# Fitting an antibody to a helix and strand of a GNAT acetyltransferase

A surface that mixes hydrophobic and charged side chains poses a double problem: a binder must cover the nonpolar groups while giving any buried polar group a replacement for water. Here such a site spanned a helix and neighbouring strands of a GNAT family acetyltransferase from Methanosarcinaceae, and the binder was an antibody Fv.

Target sequence: MKGFSIFIRGWDNPGLAYMVEIAVEGECQGKGYGSYLLLQSLLYLKKNEISIVTLTVDPNNLRAQHLYCDKFGFEFVEYRKDEYGQGRDRLFLKLDMENWKQ

Starting Fv: VH: EVQLVQSGAEVKKPGESLKISCRGSGYTSTSYLVGWVRQMPGKGLEWMGIISLSFRFTRYSPSFQGQVTISADKSINTAYLQWSSLKASDTAMYYCARGNRNVPGLAFAYAYWGQGTLVTVSS VL: DIQMTQSPSSLSASVGDRVTITCRASQSIESYLNWYQQKPGKTPKLLIYAASKLLSGVPSRFSGSGSGTDFTLTISSLQPEDFATYYCQQSYNYLLLSFGQGTKVEIK

Computed backbone of the complex, before any changes:
């Protein structure tokens, strides 16, 4: 097992998916598996008529931000101060699948 | 052709307010982040902050947080840099800049620059 | 905060010389390092991104190398139009970018 991703579809928006989690086994980190896993996940979502993908990420997790924003073209939508309690900020990101390039 | 056109030079007195602009053209998407960069006379480049025109997402350098306001008007593809009360130490050249999201590695490298807006604050 | 330190602060060289400018990051920035040229009275211009990738239209005499914390900009044969100040910039933390202090290159 090298990694997994979890998405949930929007309750009242069947074209929207929220990424709950993406994880790569510790021994596989830094070897491109996260990029590969995300790519396959997005291709699957696009095939299943998802047009918008959203997620949140820790503002201090620079590697994940590079994966999402630089490599996959996610856009910064909002900075959510204290989303999970005091000091637990999140960046809210969105990918418009029509603008997505592999 | 992608262009960033900034508002003209300003001569102001301490305590006055000011809003300068950066208008983008030559592309059909407003999803790019626009950065602001200060250059004091004879000094280097200082990153001030960024804004997304599409979502009004804004981040400030700690040195500029609370000192300026970065804002945008998506309908005219324009970013703004604003002071409520100018100081003499705000005298500088101010640039806007942005990357190119279509090229990996260029999203946050400033490939496009405005011509600059010189702000002079003196008694 | 990721601090960027350039060396030297200034240099003077003749046309045809090989010029080397270094940039050091206070922590690893992988290859997220960009180089800019600014001529007197002009706007900055991106030369190199991702440490070593030349922007289209930039003369091939410019090259970049390095990764991690130590980076180099090289001009293989200095030309009169290369009189400028050069800045490195990290985009590893692109919600908190930072520039080096600049290296002024003077042509004799």
């Amino acid at each position: 097992m090298k990694g997994f991703s979890i998405f949930i579809r929007g309750w009242d928006n069947p074209g929207l998916a929220y990424m709950v989690e993406i994880a790569v086994e510790g021994e596989c980190q830094g070897k491109g598996y996260g990029s590969y896993l995300l790519l396959q996940s997005l291709l699957y979502l696009k095939k299943n008529e998802i047009s918008i993908v959203t997620l949140t990420v820790d503002p201090n997790n620079l590697r994940a931000q590079h994966l999402y924003c630089d490599k996959f073209g996610f856009e910064f939508v909002e900075y959510r101060k204290d989303e999970y309690g005091q000091g637990r900020d999140r960046l809210f990101l969105k990918l418009d699948m029509e603008n997505w390039k592999q | 052709e992608v262009q960033l056109v900034q508002s003209g030079a300003e001569v102001k007195k301490p305590g006055e307010s000011l809003k300068i602009s950066c208008r983008g053209s030559g592309y059909t998407s407003t999803s790019y982040l626009v950065g602001w960069v200060r250059q004091m006379p004879g000094k280097g480049l200082e990153w001030m902050g960024i804004i997304s025109l599409s979502f009004r997402f804004t981040r400030y350098s700690p040195s500029f947080q609370g000192q300026v306001t970065i804002s945008a008007d998506k309908s005219i593809n324009t970013a703004y840099l604003q002071w409520s009360s100018l100081k003499a130490s705000d005298t500088a050249m101010y640039y806007c800049a942005r990357g190119n999201r279509n090229v990996p590695g260029l999203a946050f490298a400033y490939a496009y620059w405005g011509q600059g807006t010189l702000v002079t604050v003196s008694s | 905060d990721i601090q960027m330190t350039q060396s030297p602060s200034s240099l003077s060289a003749s046309v045809g010389d090989r010029v080397t400018i270094t940039c050091r990051a206070s922590q690893s920035i992988e290859s997220y390092l960009n180089w800019y040229q600014q001529k007197p009275g002009k706007t900055p211009k991106l030369l190199i991104y991702a440490a070593s990738k030349l922007l289209s239209g930039v003369p091939s005499r410019f090259s970049g190398s390095g990764s991690g914390t130590d980076f180099t900009l090289t001009i293989s044969s200095l030309q009169p139009e290369d009189f400028a100040t050069y800045y490195c910039q990290q985009s590893y933390n692109y919600l908190l970018l930072s520039f080096g202090q600049g290296t002024k290159v003077e042509i004799k």

All structures and outcomes were computational, with each verdict coming from a predicted interface and none from an experiment. Binder residues carry H: (heavy chain) or L: (light chain), numbered sequentially along each chain. Unprefixed residues, including H66 and L62, belong to the target. Each round edited the parent, the best design up to that point.

## Round 1: L:Y92->L + L:L95->F

In CDR-L3, L:Y92 lay against L62 and H66 on the helix and hydrogen-bonded to H66 through its backbone. L:L95 touched F76 and L91 on the strands.

The variant scored below the parent and was dropped. Its pose was too uncertain to show which edit was responsible.

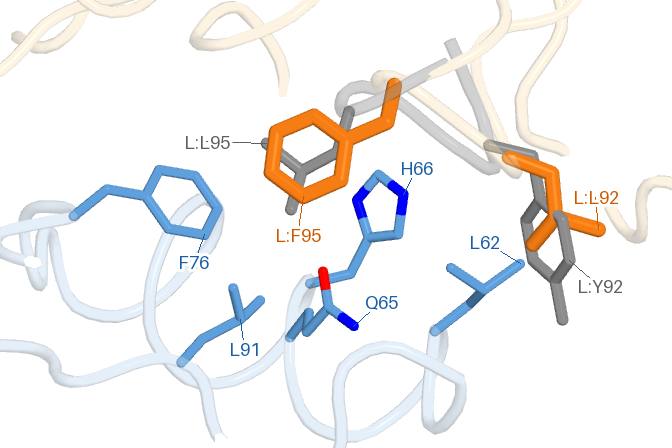
L:Y92->L + L:L95->F beside L62, Q65, H66, F76 and L91, with old side chains gray, new ones orange and target residues blue. These views use one predicted model apiece and draw its polar contacts as dashes; the discussion ignores those that don't recur across predictions.

## Round 2: H:F108->I + L:L95->D

H:F108 in CDR-H3 covered C69 and F76, while L:L95 met F76 and L91.

The modelled interaction got far weaker, and the parent stayed. No reliable pose emerged, but placing a carboxylate in a hydrophobic patch while removing an aromatic neighbour was plausibly costly.

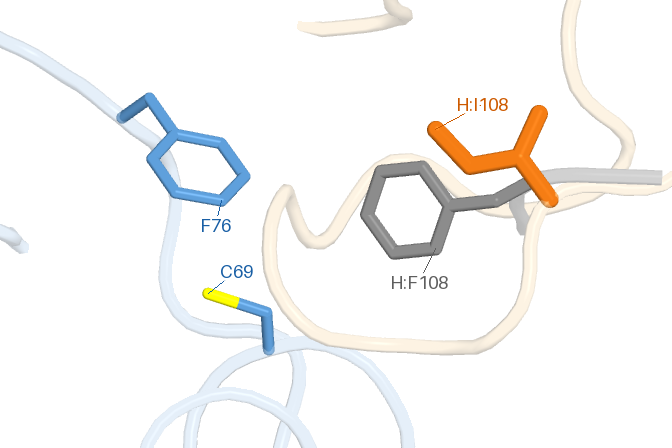
H:F108->I near C69 and F76, with the variant overlaid on the parent's pose.

## Round 3: L:E30->D + L:Y92->K

L:E30 in CDR-L1 formed a salt bridge with R63, close to where L:Y92 met L62 and H66.

This pair scored far below the parent and was discarded. One edit shortened an acid and the other introduced a positive charge, but without a dependable structure the cause remained open.

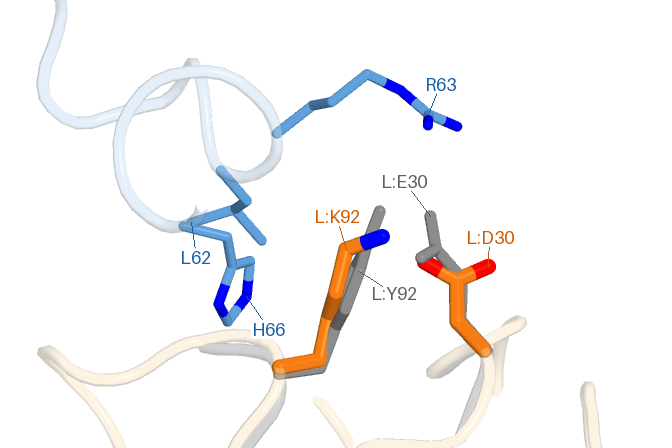
L:E30->D + L:Y92->K near L62, R63 and H66, overlaid on the parent's pose.

## Round 4: H:R59->S + L:Y92->V

H:R59 in CDR-H2 rested against Y79, and L:Y92 against L62 and H66. Both replacements were smaller.

The predicted interaction became much weaker, so neither was kept. Trimming both sides of the interface may have removed too much contact, although the variant could not be placed with confidence.

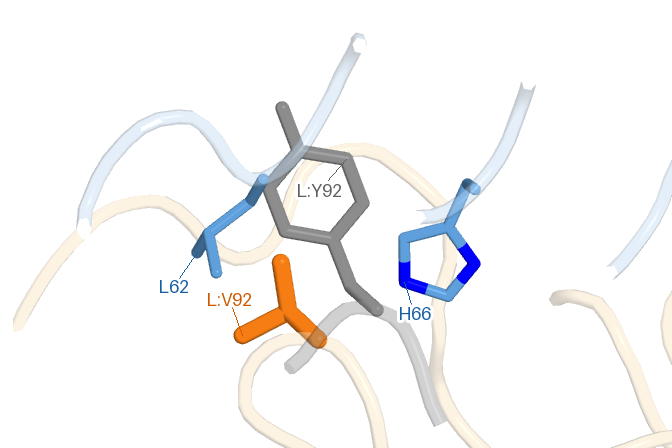
L:Y92->V beside L62 and H66.

## Round 5: H:L33->Y + H:F57->T

H:L33 in CDR-H1 touched F76. The ring of H:F57 in CDR-H2 spread across F76, V77, E78, Y79 and L91.

The design scored below the parent and was set aside. Both new residues hydrogen-bonded to the F76 backbone, and H:Y33 touched E75, but H:T57 packed only against V77. H:F108 also lost F76, and H:R59 shifted from Y79 to F76. The added hydrogen bonds apparently did not repay the loss of broad packing.

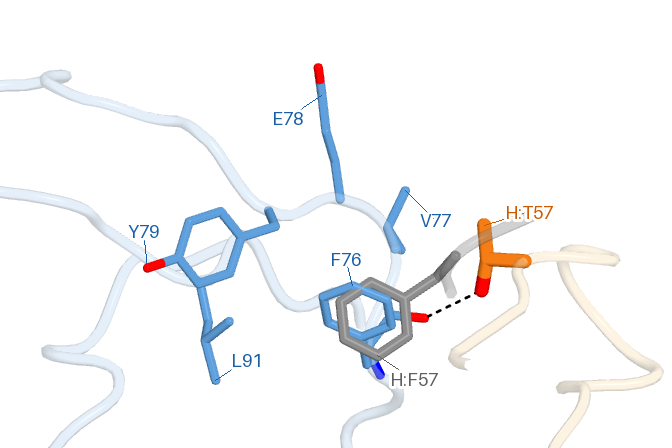
H:F57->T against F76, V77, E78, Y79 and L91.

## Round 6: H:S52->N + H:A107->R

H:S52 in CDR-H2 only grazed F76, and H:A107 in CDR-H3 scarcely reached D70.

The modelled interaction got stronger, and this variant became the parent. H:N52 hydrogen-bonded to the F76 backbone. H:R107 lay against D70, forming a salt bridge with its side chain and a hydrogen bond with its backbone. The longer side chains probably reached underused polar groups, though their contributions could not be separated.

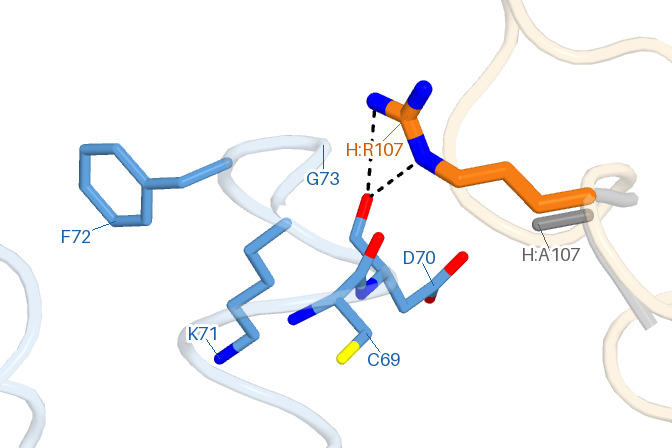
H:A107->R beside C69, D70, K71, F72 and G73.

## Round 7: H:F57->R + H:F108->W

H:F57 covered the strand from F76 to Y79 along with L91, and H:F108 sat against C69 and F76.

The result scored far below the parent, which was retained. No trustworthy pose was available. Arginine may have been a poor substitute for a nonpolar ring, or tryptophan too bulky for the space beside F76.

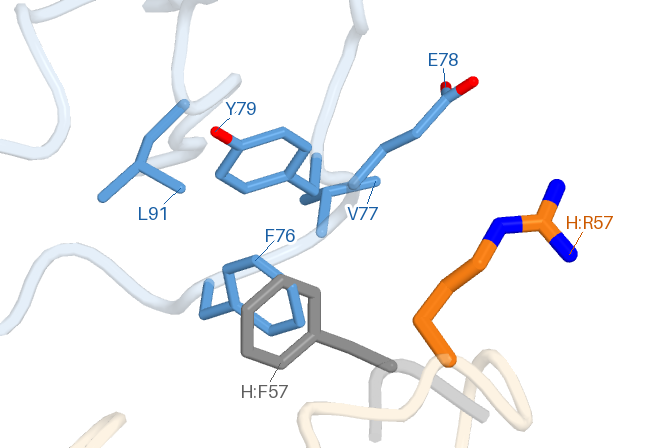
H:F57->R near F76, V77, E78, Y79 and L91.

## Round 8: H:S54->R + L:S91->Y

Neither H:S54 in CDR-H2 nor L:S91 in CDR-L3 had a consistent target contact.

Together the edits scored above the parent, and both were carried forward. H:R54 formed salt bridges with E75 and D96, while H:R101 gave up its contacts with E75. L:Y91 still had no steady partner. Pairing with the acids was the more visible explanation, but a contribution from the tyrosine could not be excluded.

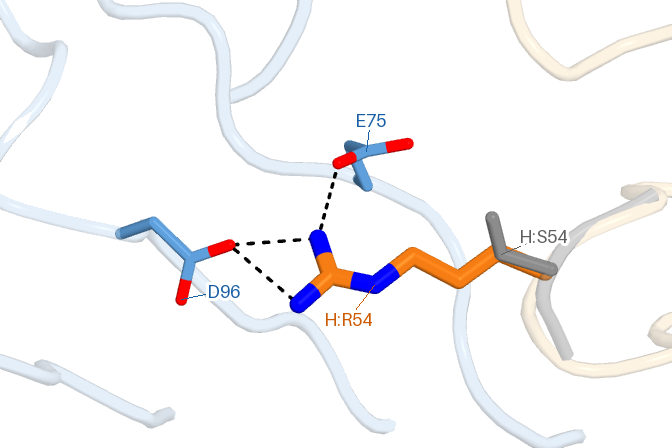
H:S54->R with E75 and D96.

## Round 9: H:Y32->S + L:Y94->L

H:Y32 in CDR-H1 leaned on E75, and L:Y94 in CDR-L3 contacted H66, C69 and F76.

The predicted interaction grew stronger, giving a new parent. H:S32 hydrogen-bonded to E75, as H:N52 now did too, and L:L94 fitted against Q65, H66 and F76. H:R107 gained a bond to the K71 backbone, while L:Y92 stopped packing against H66. The smaller side chains may have let the loops settle into better polar contacts.

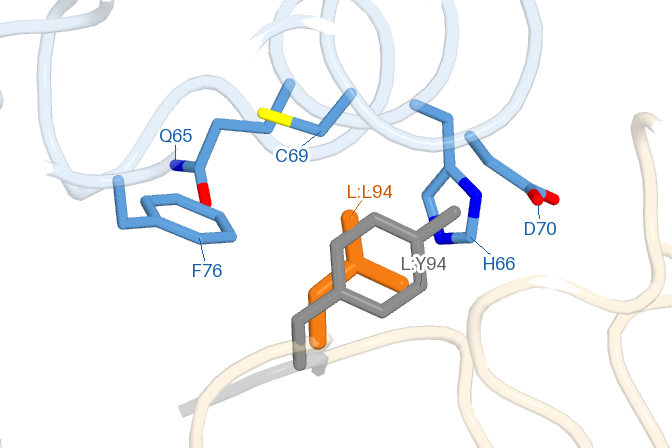
L:Y94->L among Q65, H66, C69, D70 and F76.

## Round 10: H:R54->T + H:G105->R

H:R54 touched E75 and formed a salt bridge with it. H:G105 in CDR-H3 hydrogen-bonded to D70 through its backbone.

The variant scored about level with the parent and was not adopted. H:T54 lost steady contact, whereas H:R105 kept the backbone bond and added a salt bridge to D70. L:Y91 lost the H66 contacts it had acquired in the parent. Gains and losses may have cancelled.

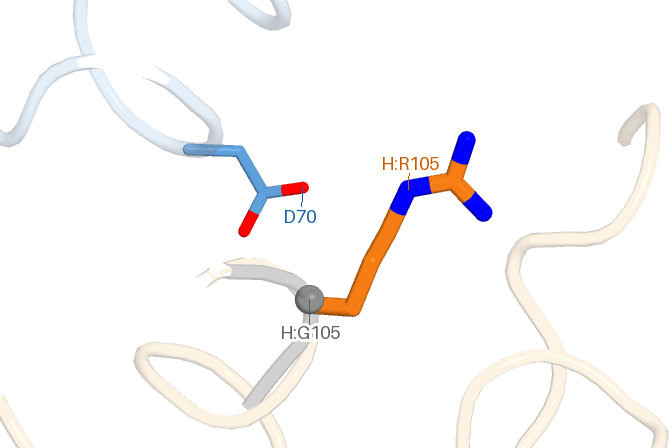
H:G105->R beside D70.

## Round 11: H:N52->E + H:P104->H

H:N52 hydrogen-bonded to E75, and H:P104 in CDR-H3 brushed D70 and K71.

The modelled interaction was essentially unchanged, leaving the parent in place. H:E52 bonded to the F76 backbone but brought a negative charge close to E75. H:H104 packed against D70 and K71, and H:R107 switched to the backbones of C69 and F74. Added packing may have offset the repulsion.

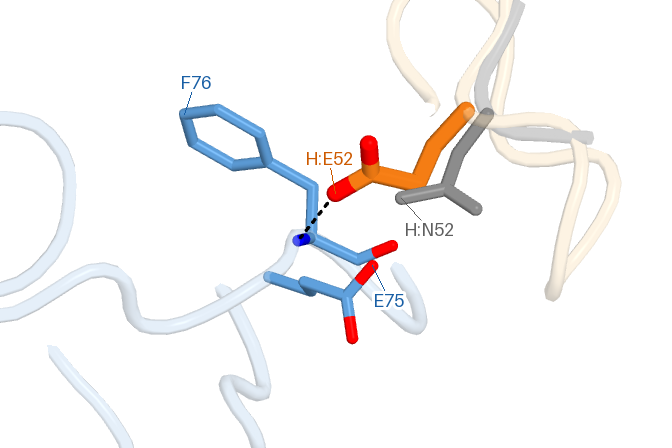
H:N52->E next to E75 and F76.

## Round 12: H:S32->Y + L:Y32->R

H:S32, here returned to tyrosine, had hydrogen-bonded to E75. L:Y32 in CDR-L1 rested on H66.

This combination scored much like the parent and was not kept. H:Y32 packed against E75 without the hydrogen bond. L:R32 retained the H66 packing, added a hydrogen bond there and formed a salt bridge with D70. Those additions possibly balanced a cost of the reversion.

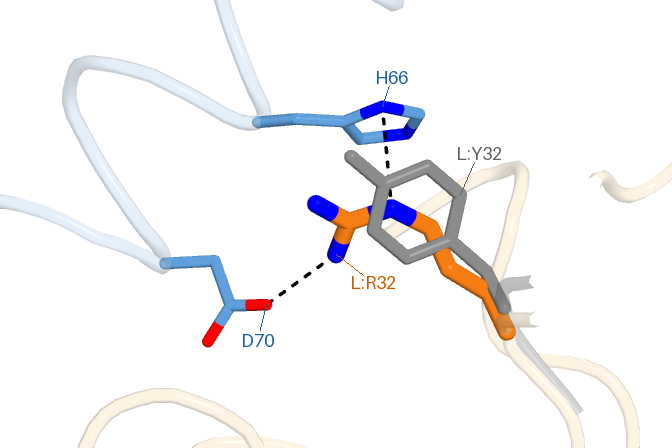
L:Y32->R with H66 and D70.

## Round 13: H:F55->Y + L:Y92->S

H:F55 in CDR-H2 lay across E75, V77 and K94. L:Y92 touched L62 and bonded to H66 through its backbone.

The predicted interaction held steady, and the parent stayed. H:Y55 kept the same partners. L:S92 preserved the backbone bond, although both it and L:N93 lost L62. The L:Y92 ring therefore seemed dispensable here. The earlier losses involving this position may have reflected the accompanying edits, the particular replacements or the older parent.

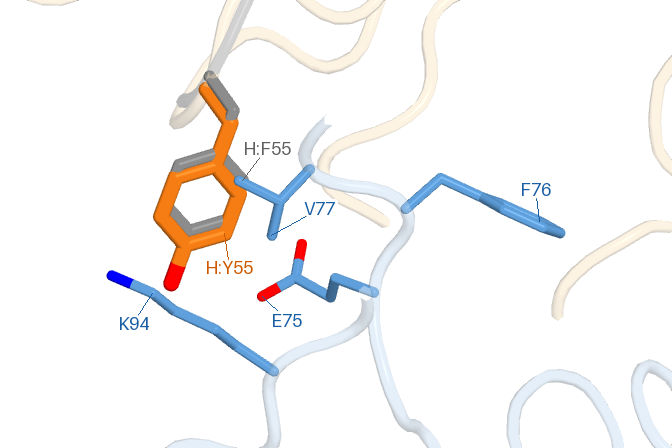
H:F55->Y against E75, F76, V77 and K94.

## Round 14: H:S32->N + H:P104->K

H:S32 supplied a hydrogen bond to E75, while H:P104 made only glancing contact with D70 and K71.

Scoring about the same, the variant did not replace the parent. H:N32 kept the bond and added packing against E75, and H:K104 merely skimmed D70, K71 and Q102. The interface chemistry probably changed too little to matter.

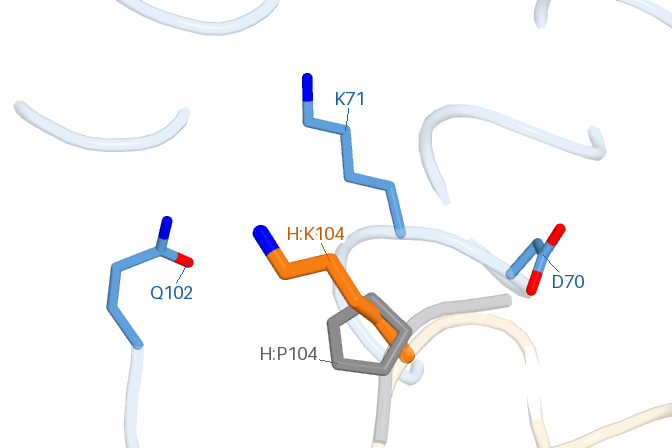
H:P104->K near D70, K71 and Q102.

## Round 15: H:F55->Y + L:E30->S

H:F55 contacted E75, V77 and K94, and L:E30 paired with R63.

The modelled interaction got neither clearly stronger nor weaker, so the parent was retained. H:Y55 again preserved the packing, while L:S30 lost the salt bridge. That bridge appeared to contribute little in this parent, though H:R54 regaining D96 could have masked a cost.

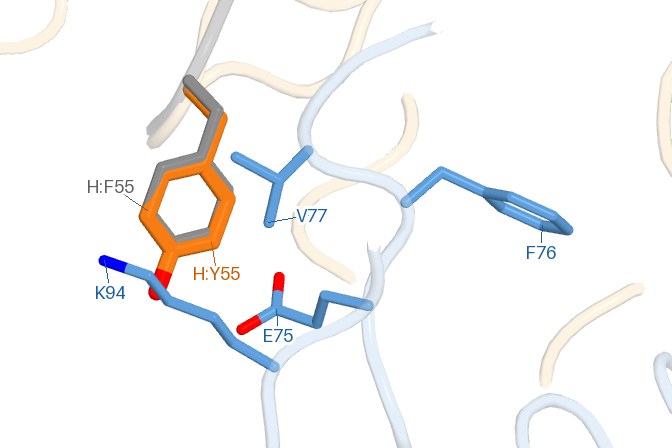
H:F55->Y beside E75, F76, V77 and K94.

## The resulting design

The best design came from round 9 and carried H:Y32->S + H:S52->N + H:S54->R + H:A107->R + L:S91->Y + L:Y94->L. It scored far above the starting Fv, and its interface was predicted with moderate confidence.

Final Fv: VH: EVQLVQSGAEVKKPGESLKISCRGSGYTSTSSLVGWVRQMPGKGLEWMGIINLRFRFTRYSPSFQGQVTISADKSINTAYLQWSSLKASDTAMYYCARGNRNVPGLRFAYAYWGQGTLVTVSS VL: DIQMTQSPSSLSASVGDRVTITCRASQSIESYLNWYQQKPGKTPKLLIYAASKLLSGVPSRFSGSGSGTDFTLTISSLQPEDFATYYCQQYYNLLLLSFGQGTKVEIK

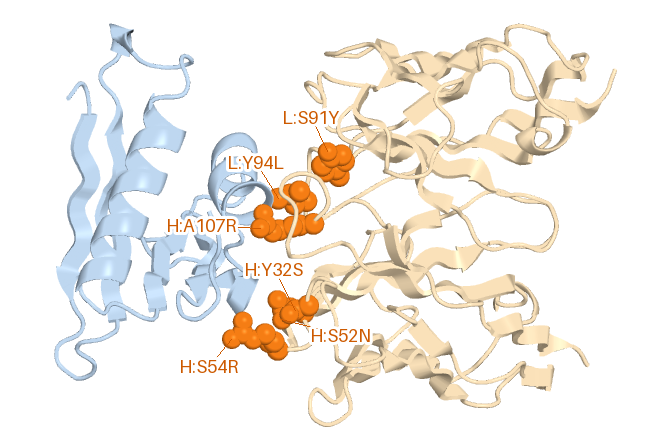
The whole final complex, with the target pale blue, the binder pale orange and side chains that differ from the start as orange spheres.

## What this target wants from a binder

Because the edits came in pairs, preferences at single positions remained inferences. The predictions favored nonpolar cover around F76: phenylalanine at H:F57 and H:F108, and leucine at L:L94 and L:L95. Either phenylalanine or tyrosine served at H:F55.

Around that patch, they favored hydrogen-bond donors and positive charges facing the target's acids. H:S32, H:N52 and H:R54 surrounded E75, while H:R107 engaged the backbone of D70 and K71. Backbone bonds from H:G105 to D70, and from L:Y91 and L:Y92 to H66, added to the hold on the helix. Contacts with L62 and R63 looked more expendable.

The main things to avoid were charged or smaller polar replacements in the F76 patch. Even hydrophobic swaps called for caution, since every pair that altered H:F57, H:F108 or L:L95 weakened the modelled interaction. Extra salt bridges to D70 brought no predicted gain when a polar contact with E75 was given up at the same time.